The target is a Cullin N-terminal domain-containing protein from Protostomia.

Target sequence: MFQGSGVRRPDGTVPRMRIKAFAHTIDERHATQLWEHFMSAMIEIQKKNSGGLSYEELYRSAYTLVLHKHGKRLYAGTRDLVSEHMIRVRDSIAENLNNKFLTYLNSCGTDHQTGMAMIGDLLMYMDRVYVGQNSLPSVYKMGMTVLCNYVLRYSVIRDQLQKTLLDMVRRERRGEVISRSQIRDACQMFLFS

Starting minibinder: MTKKEKKEKNKALLEKIFKGIRRLNYSDDPDAKRKIKEALDFYDAIKANEDVDEEELDKLLGQ

Backbone model:
């Protein structure tokens, strides 16, 4: 039960009397509004459209959700949203199994790392007070694990990546100039697994 | 102080607050949760255009 620490605004309610879910009921509409605002912001980050976002307001929203015992909702909702995004990225990569495959894969990985760094900053209070206490990965690590599981370990992409990397190694051994940075970037994504 | 100067000062204070909150979130300070809450109380006051004790804010943020 929420125990209000001061005089509430006079809205006609009397504080703190009955075993009821009214503390959760009072918070549910507000919690849903905060979550929907936060979810919308994460979608904009995933679209690489973060310029209009107020990180201070979003951090405050996440803080409020965690403070009022909605940390589970916030973490699971974020994981689900990131997973849905990675499925779309997976499908996009699988439609581009061409000579630009490795460049595209690495670009998607870089975009995801950037987006998860922003999302992680918004959720750093949750990482501090909820995530460790519940034996969960940090938000950033969760996002990189999701990338690995849905994209890198998907058989279509995994097989194409192995073929591409082996071909690049064979070409380098024959004296062709290849981009070692592209190989390194792809291999580094697996380290989060 | 002009309205423009107050607005610019408040913007700088909000930036200082959030730099401090970031440090607190990643710190080993056992009082970090309390300090984050207090820093957000300063944020709320500044957003409400209330004057704040800048010396106390600096002390809170370890500056």
């Amino acid at each position: 039960m929420f125990q209000g620490s001061g005089v509430r605004r006079p809205d006609g309610t009397v504080p703190r009397m009955r075993i009821k879910a009214f503390a959760h009921t009072i918070d549910e509409r507000h919690a849903t509004q905060l979550w929907e605002h936060f979810m919308s912001a994460m979608i904009e980050i995933q679209k690489k459209n973060s310029g209009g976002l107020s990180y201070e307001e979003l951090y405050r929203s996440a803080y409020t959700l965690v403070l009022h015992k909605h940390g589970k909702r916030l973490y699971a909702g974020t994981r689900d949203l990131v997973s849905e995004h990675m499925i779309r990225v997976r499908d996009s990569i699988a439609e581009n199994l061409n000579n630009k495959f490795l460049t595209y894969l690495n670009s998607c990985g870089t975009d995801h790392q950037t987006g998860m760094a922003m999302i992680g900053d918004l959720l750093m209070y949750m990482d501090r007070v909820y995530v460790g206490q519940n034996s969960l990965p940090s938000v950033y690590k969760m996002g990189m694990t999701v990338l690995c599981n849905y994209v890198l370990r998907y058989s279509v992409i995994r097989d194409q990546l192995q073929k591409t990397l082996l071909d690049m190694v064979r070409r380098e051994r024959r004296g062709e100039v290849i981009s070692r940075s592209q190989i390194r970037d792809a291999c580094q994504m697996f380290l989060f697994s | 102080m002009t309205k423009k100067e107050k607005k610019e000062k408040n913007k700088a204070l909000l930036e200082k607050i959030f730099k401090g909150i970031r440090r607190l979130n990643y710190s080993d300070d056992p009082d970090a949760k309390r300090k984050i809450k207090e820093a957000l109380d300063f944020y709320d006051a500044i957003k409400a255009n209330e004057d704040v004790d800048e010396e106390e804010l600096d002390k809170l943020l370890g500056q």

Every structure and outcome here is a model's prediction, not a laboratory measurement.

With the starting design as the reference, what does K37→H do in the binder's second helix?

Prediction: The design is expected to bind more weakly. K37 only grazes target Y63, whereas histidine hydrogen-bonds to it, and binder residues 51 to 53 pick up contacts near the target's N-terminus. These gains do not explain the decline, and the reference stays as it is.

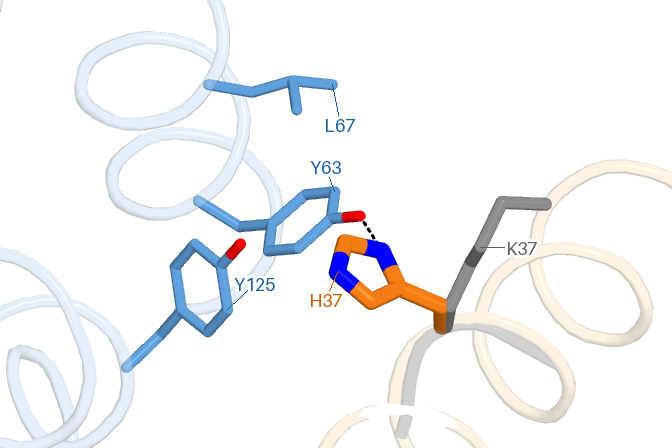
K37→H, with the old side chain in gray, the new one in orange and target Y63, L67 and Y125 in blue. Each close-up shows one of several predicted models, with close polar atoms joined by dashes; the discussion ignores those that don't recur across predictions.

What happens with F18→N, in the binder's first helix?

Prediction: Binding is predicted to be far weaker. The F18 ring rests against target E56 and Y59, and with asparagine the binder cannot be reliably placed. A small polar amide probably cannot replace the broad surface that a ring presents to a tyrosine.

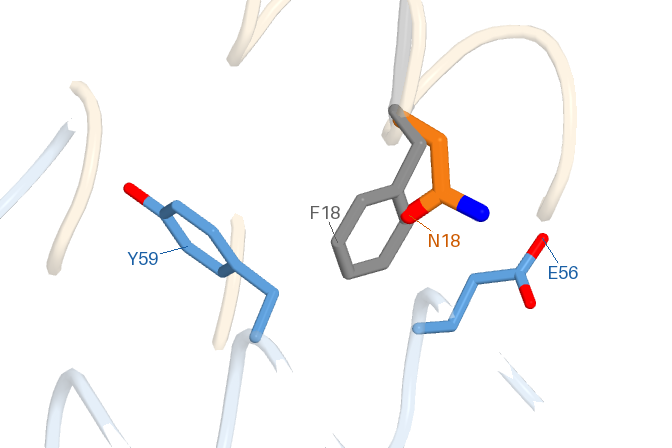
Binder F18→N beside target E56 and Y59.

How does a design fare with L24→E in the first helix and L40→E in the second?

Prediction: It is modelled as binding far more weakly. In the reference, the L24 backbone hydrogen-bonds to target R128, while L40 lies against target Y59, R60 and Y63. The variant has no dependable binding position. Burying a charge where L40 sits could be costly, but the effects of the two substitutions cannot be separated.

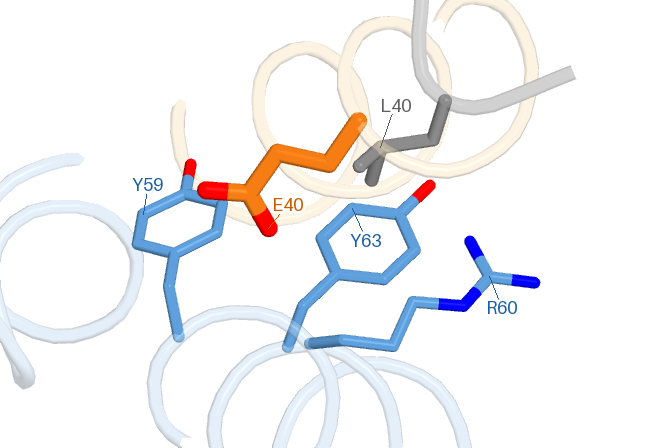
Binder L40→E with target Y59, R60 and Y63.

What if N25→M in the first helix is paired with Y43→E in the second?

Prediction: Much weaker binding is expected. Binder N25 hydrogen-bonds to target Y59 and the backbone of target Y125, and binder Y43 leans on target E56. No convincing complex emerges after the change. Methionine lacks the amide's hydrogen-bonding groups, and glutamate brings like charges together, so either or both may be responsible.

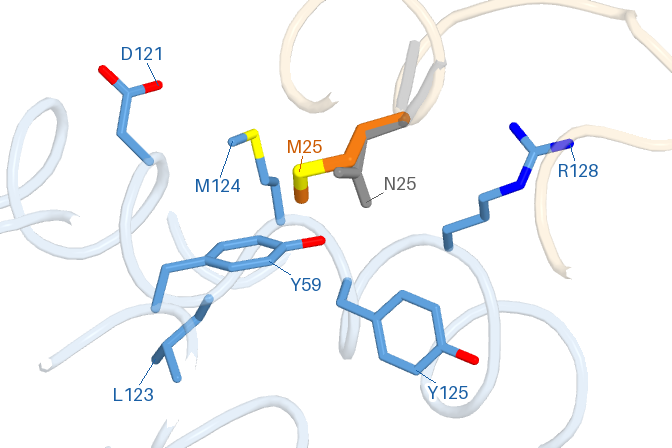
Binder N25→M among target Y59, D121, M124, Y125 and R128.

How does F18→H, an exchange of one ring for another, affect the binder?

Prediction: This design is predicted to bind far more weakly. Where phenylalanine meets target E56 and Y59, histidine leaves the binder's placement uncertain. Taken with the asparagine result, this suggests that the position needs a large, nonpolar side chain, and that aromatic character alone is insufficient.

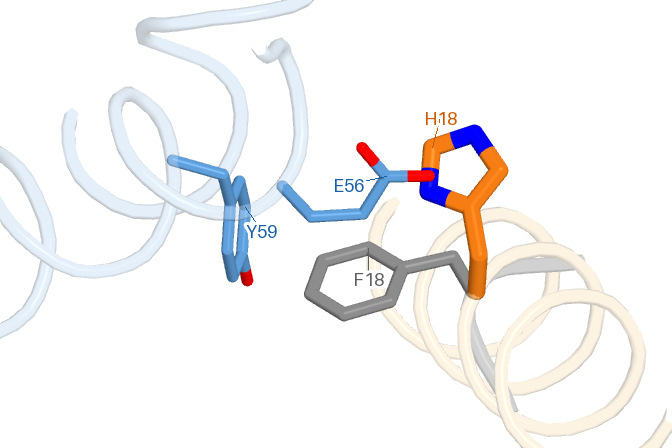
Binder F18→H next to target E56 and Y59.

What follows from L24→G, which removes a side chain from the first helix?

Prediction: Computed binding becomes far weaker. L24 reaches target R128 only through its backbone, which glycine also has, yet the variant finds no well-defined seat on the target. Glycine is flexible and tends to destabilize helices, so it may loosen the segment that presents this backbone.

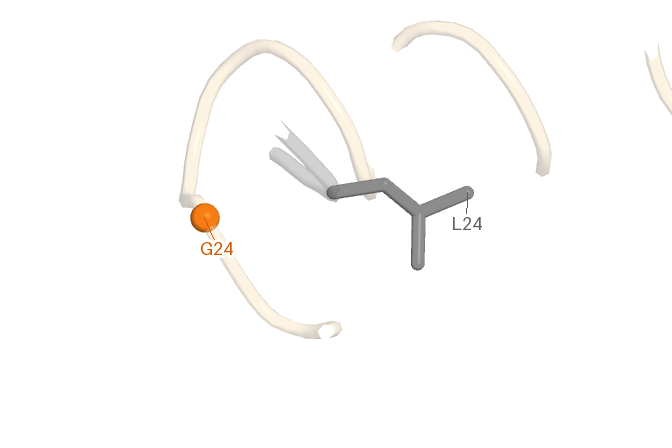
Binder L24→G, with no target residue near enough to be drawn.

And what about L24→W at the same position?

Prediction: The design is predicted to bind more tightly. W24 makes the same backbone hydrogen bond to target R128 as leucine, so the contacts do not account for the gain. A bulky hydrophobic group may steady the binder itself, which would also fit the results with glycine and the glutamate pair. This design becomes the reference, carrying W24 forward.

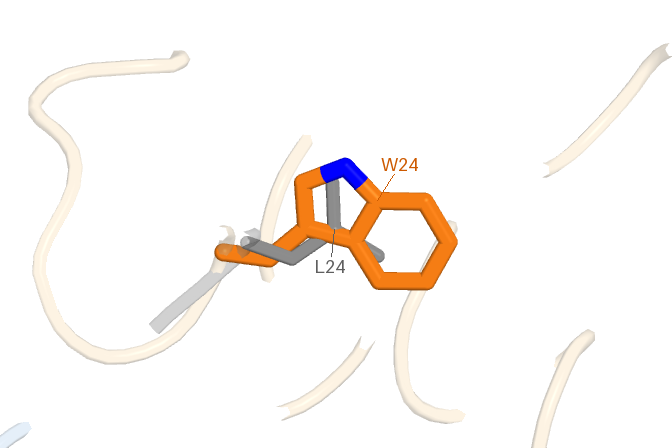
Binder L24→W, with no target residue within drawing distance.

What comes of combining L14→V in the first helix with K37→H in the second?

Prediction: Tighter binding is expected. L14 has no consistent contact, but V14 settles against target E56, and H37 turns a glancing touch on target Y63 into a hydrogen bond. K37→H alone is unfavorable in the starting design, so the gain might come from valine, from the pairing, or from histidine acting differently alongside W24. Both substitutions enter the reference.

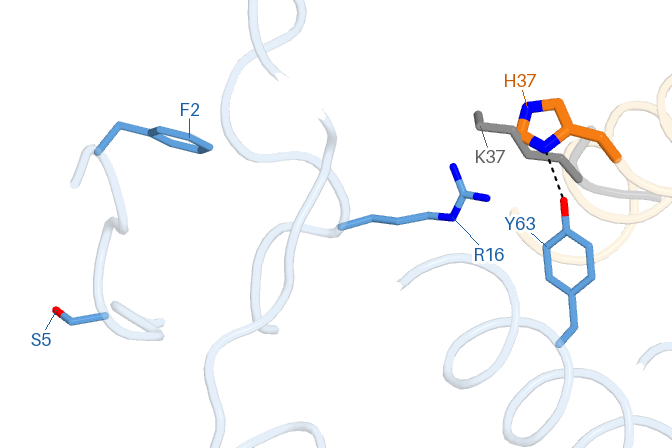
Binder K37→H with target F2, S5, R16 and Y63.

How does the interface respond to I21→F in the binder's first helix?

Prediction: The variant is modelled as binding far more weakly. I21 nestles against target Y59, and with phenylalanine no trustworthy arrangement of the two proteins appears. Both side chains are hydrophobic, so shape is the likely problem: the longer, rigid ring may not fit where isoleucine does.

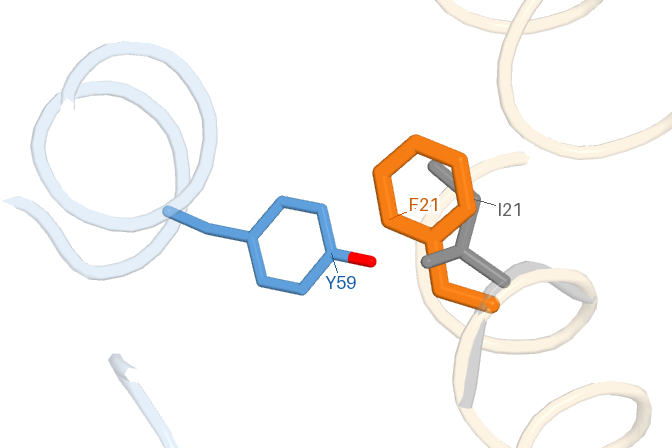
Binder I21→F beside target Y59.

What does N25→H do, near the end of the first helix?

Prediction: It is predicted to make the binder hold more tightly. Histidine keeps asparagine's hydrogen bond to target Y59 and its contact with target M124. It also lies against target Y59 and R128, though the backbone bond to R128 goes. A flat ring that can hydrogen-bond plausibly suits this partly polar, partly nonpolar spot.

Nearby, binder D28 gains a salt bridge to target R128, and binder A32 comes against the same arginine. In exchange, binder S27 loses its backbone bond there, and binder R22 lets go of target D121 and M124. H25 joins the reference.

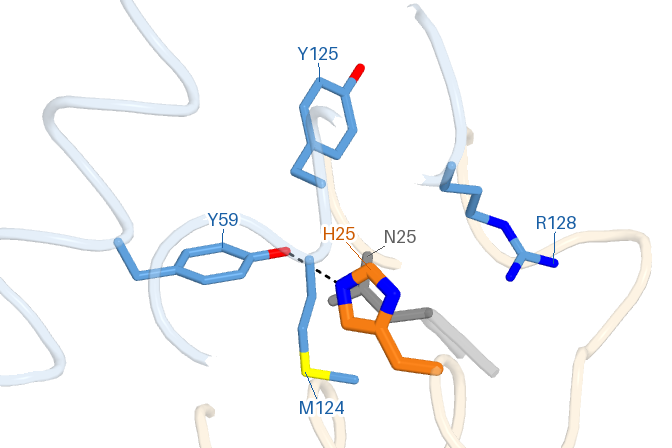
Binder N25→H among target Y59, M124, Y125 and R128.

What is the effect of E15→K in the first helix together with K33→L in the second?

Prediction: Expected binding is about the same. Neither residue at binder position 15 steadily engages the target. K33 touches target V129, and leucine extends this to Y125 and R128 as the binder shifts. Binder R22 regains its salt bridge to target D121, but binder D28, D29 and A32 lose hold of target R128. The gains and losses may cancel, and neither substitution is kept.

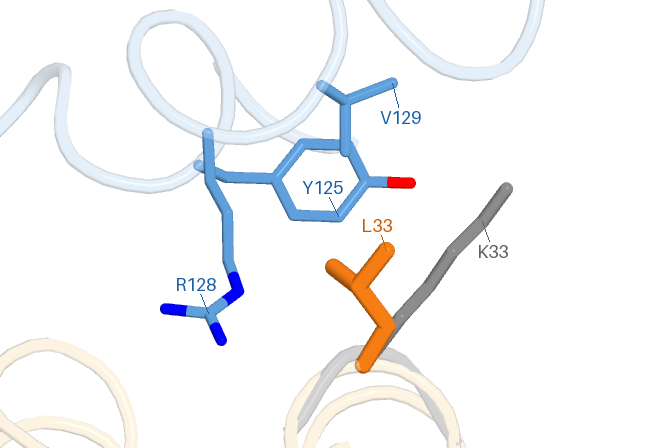
Binder K33→L with target Y125, R128 and V129.

What happens when F18→N and I21→F are made together?

Prediction: The pair is predicted to bind far more weakly. In the reference, F18 covers target Y55, E56 and Y59, with I21 also against Y59. The variant cannot be positioned with any certainty. Each substitution is damaging alone in an earlier reference, and shrinking one side chain apparently does not make up for enlarging its neighbor.

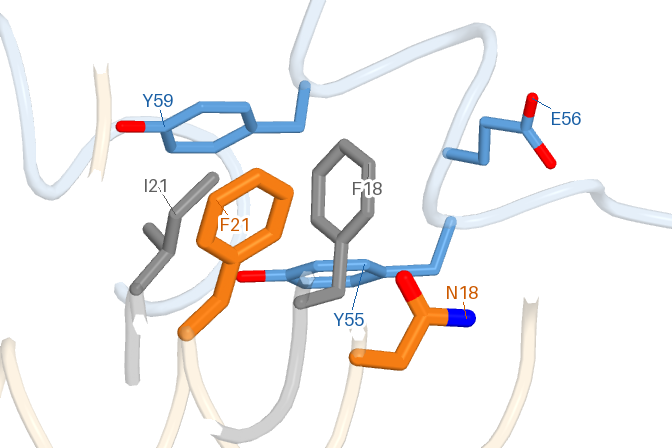
Binder F18→N and I21→F beside target Y55, E56 and Y59.

How does K33→L behave on its own?

Prediction: Modelled binding is essentially unchanged. Leucine keeps the contact with target V129 and adds R128, and the salt bridge from binder R22 to target D121 returns. Once more, binder D28, D29 and A32 part from target R128, so this trade does not require E15→K. The reference retains K33.

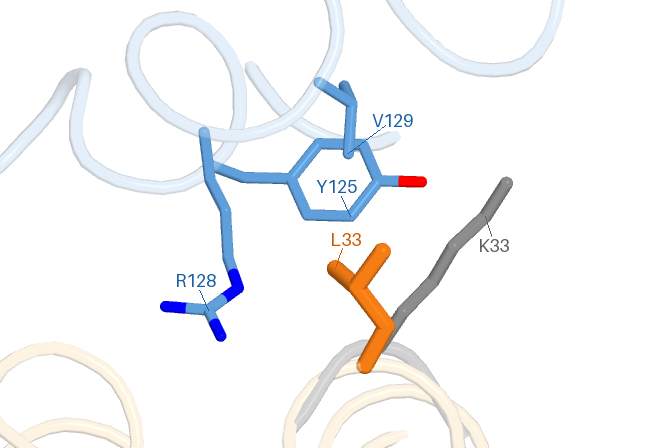
Binder K33→L alone, near target Y125, R128 and V129.

What does Y43→G do in the binder's second helix?

Prediction: The design is expected to bind more weakly. Y43 lies across target E56 and R60, which glycine scarcely reaches. The binder shifts, bringing its F18 and R22 against target D121 while its A32, K33 and I36 lose contacts with target R128, V129 and Y125, respectively. The ring probably helps seat the second helix, and glycine may also soften that helix. Y43 stays.

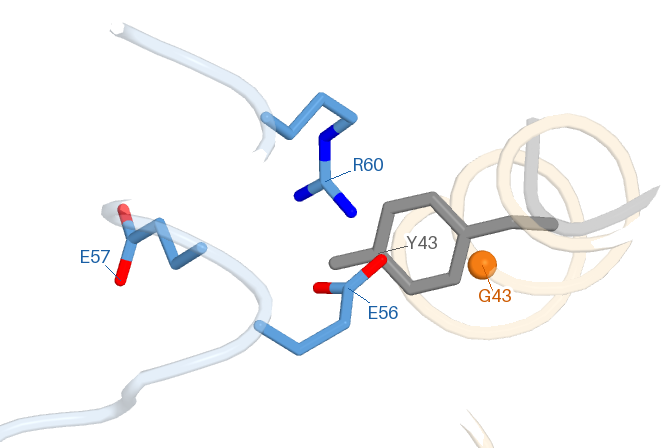
Binder Y43→G with target E56, E57 and R60.

What about L40→M, in the middle of the second helix?

Prediction: No appreciable change in binding is predicted. Leucine here contacts target R60 and Y63, and methionine reaches Y59 as well, with a shift in the binder's position. A flexible hydrophobic side chain of similar size seems an adequate stand-in, but it brings no clear benefit, so the reference keeps L40.

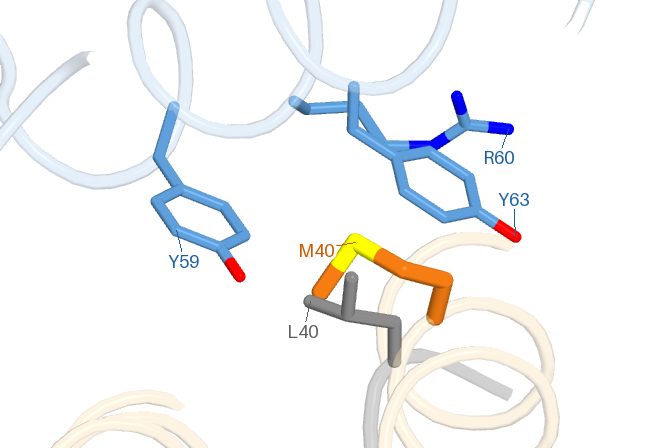
Binder L40→M against target Y59, R60 and Y63.

How does a design fare with D29→T, in the loop between the first two helices, plus L40→A?

Prediction: It is predicted to bind far more weakly. The backbone hydrogen bond from D29 to target R128 disappears, and threonine finds no lasting partner. The binder adopts a different placement, with A40 against target V169 instead of R60 and Y63. Alanine may be too small for the original patch, though the loop substitution could also contribute. Neither is kept.

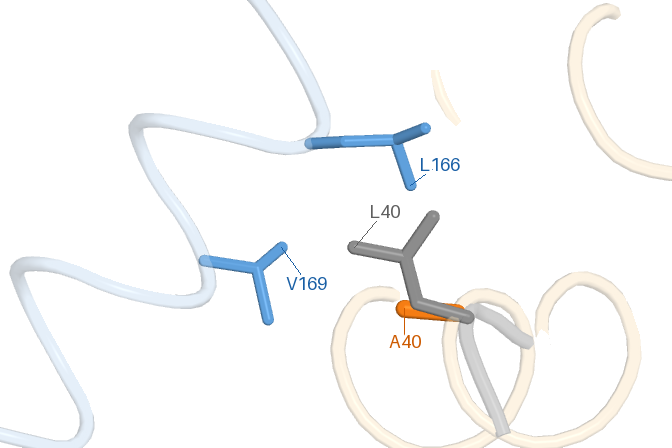
Binder L40→A with target L166 and V169.

The best design overall carries L14→V, L24→W, N25→H and K37→H. It is predicted to bind far more tightly than the start, and its interface is modelled with confidence.

Best design: MTKKEKKEKNKALVEKIFKGIRRWHYSDDPDAKRKIHEALDFYDAIKANEDVDEEELDKLLGQ

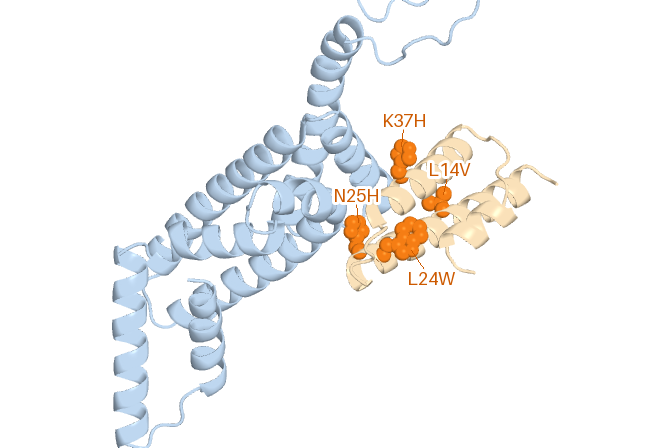
The whole complex, with the target in pale blue, the binder in pale orange and the side chains that differ from the start as orange spheres.

The predictions favor a binder that covers the target's helical surface around Y59, Y63, M124 and Y125 with well-fitted nonpolar groups, while offering polar partners to target R60 and R128. On the binder's first helix, that means a large hydrophobic ring at 18, a branched aliphatic side chain at 21 and a hydrogen-bonding ring at 25. Tryptophan is favored at 24, although its contact is through the backbone.

In the binder's loop and second helix, the favored design pairs D28 with target R128 and D44 with target R60. It sets I36 and a medium-sized hydrophobic residue at 40, where leucine and methionine both serve, against target Y63, and lays Y43 across target E56 and R60. Binder V14 and H37 are supported only as a pair, and position 33 accepts lysine or leucine.

The predictions argue against smaller polar residues at binder position 18, phenylalanine at 21 and glycine at 24 or 43. Glutamate at 24, 40 or 43, methionine at 25, threonine at 29 and alanine at 40 are suspect, though each appears only in combination. An added contact is not enough to favor a substitution, since it can come with losses elsewhere on the interface.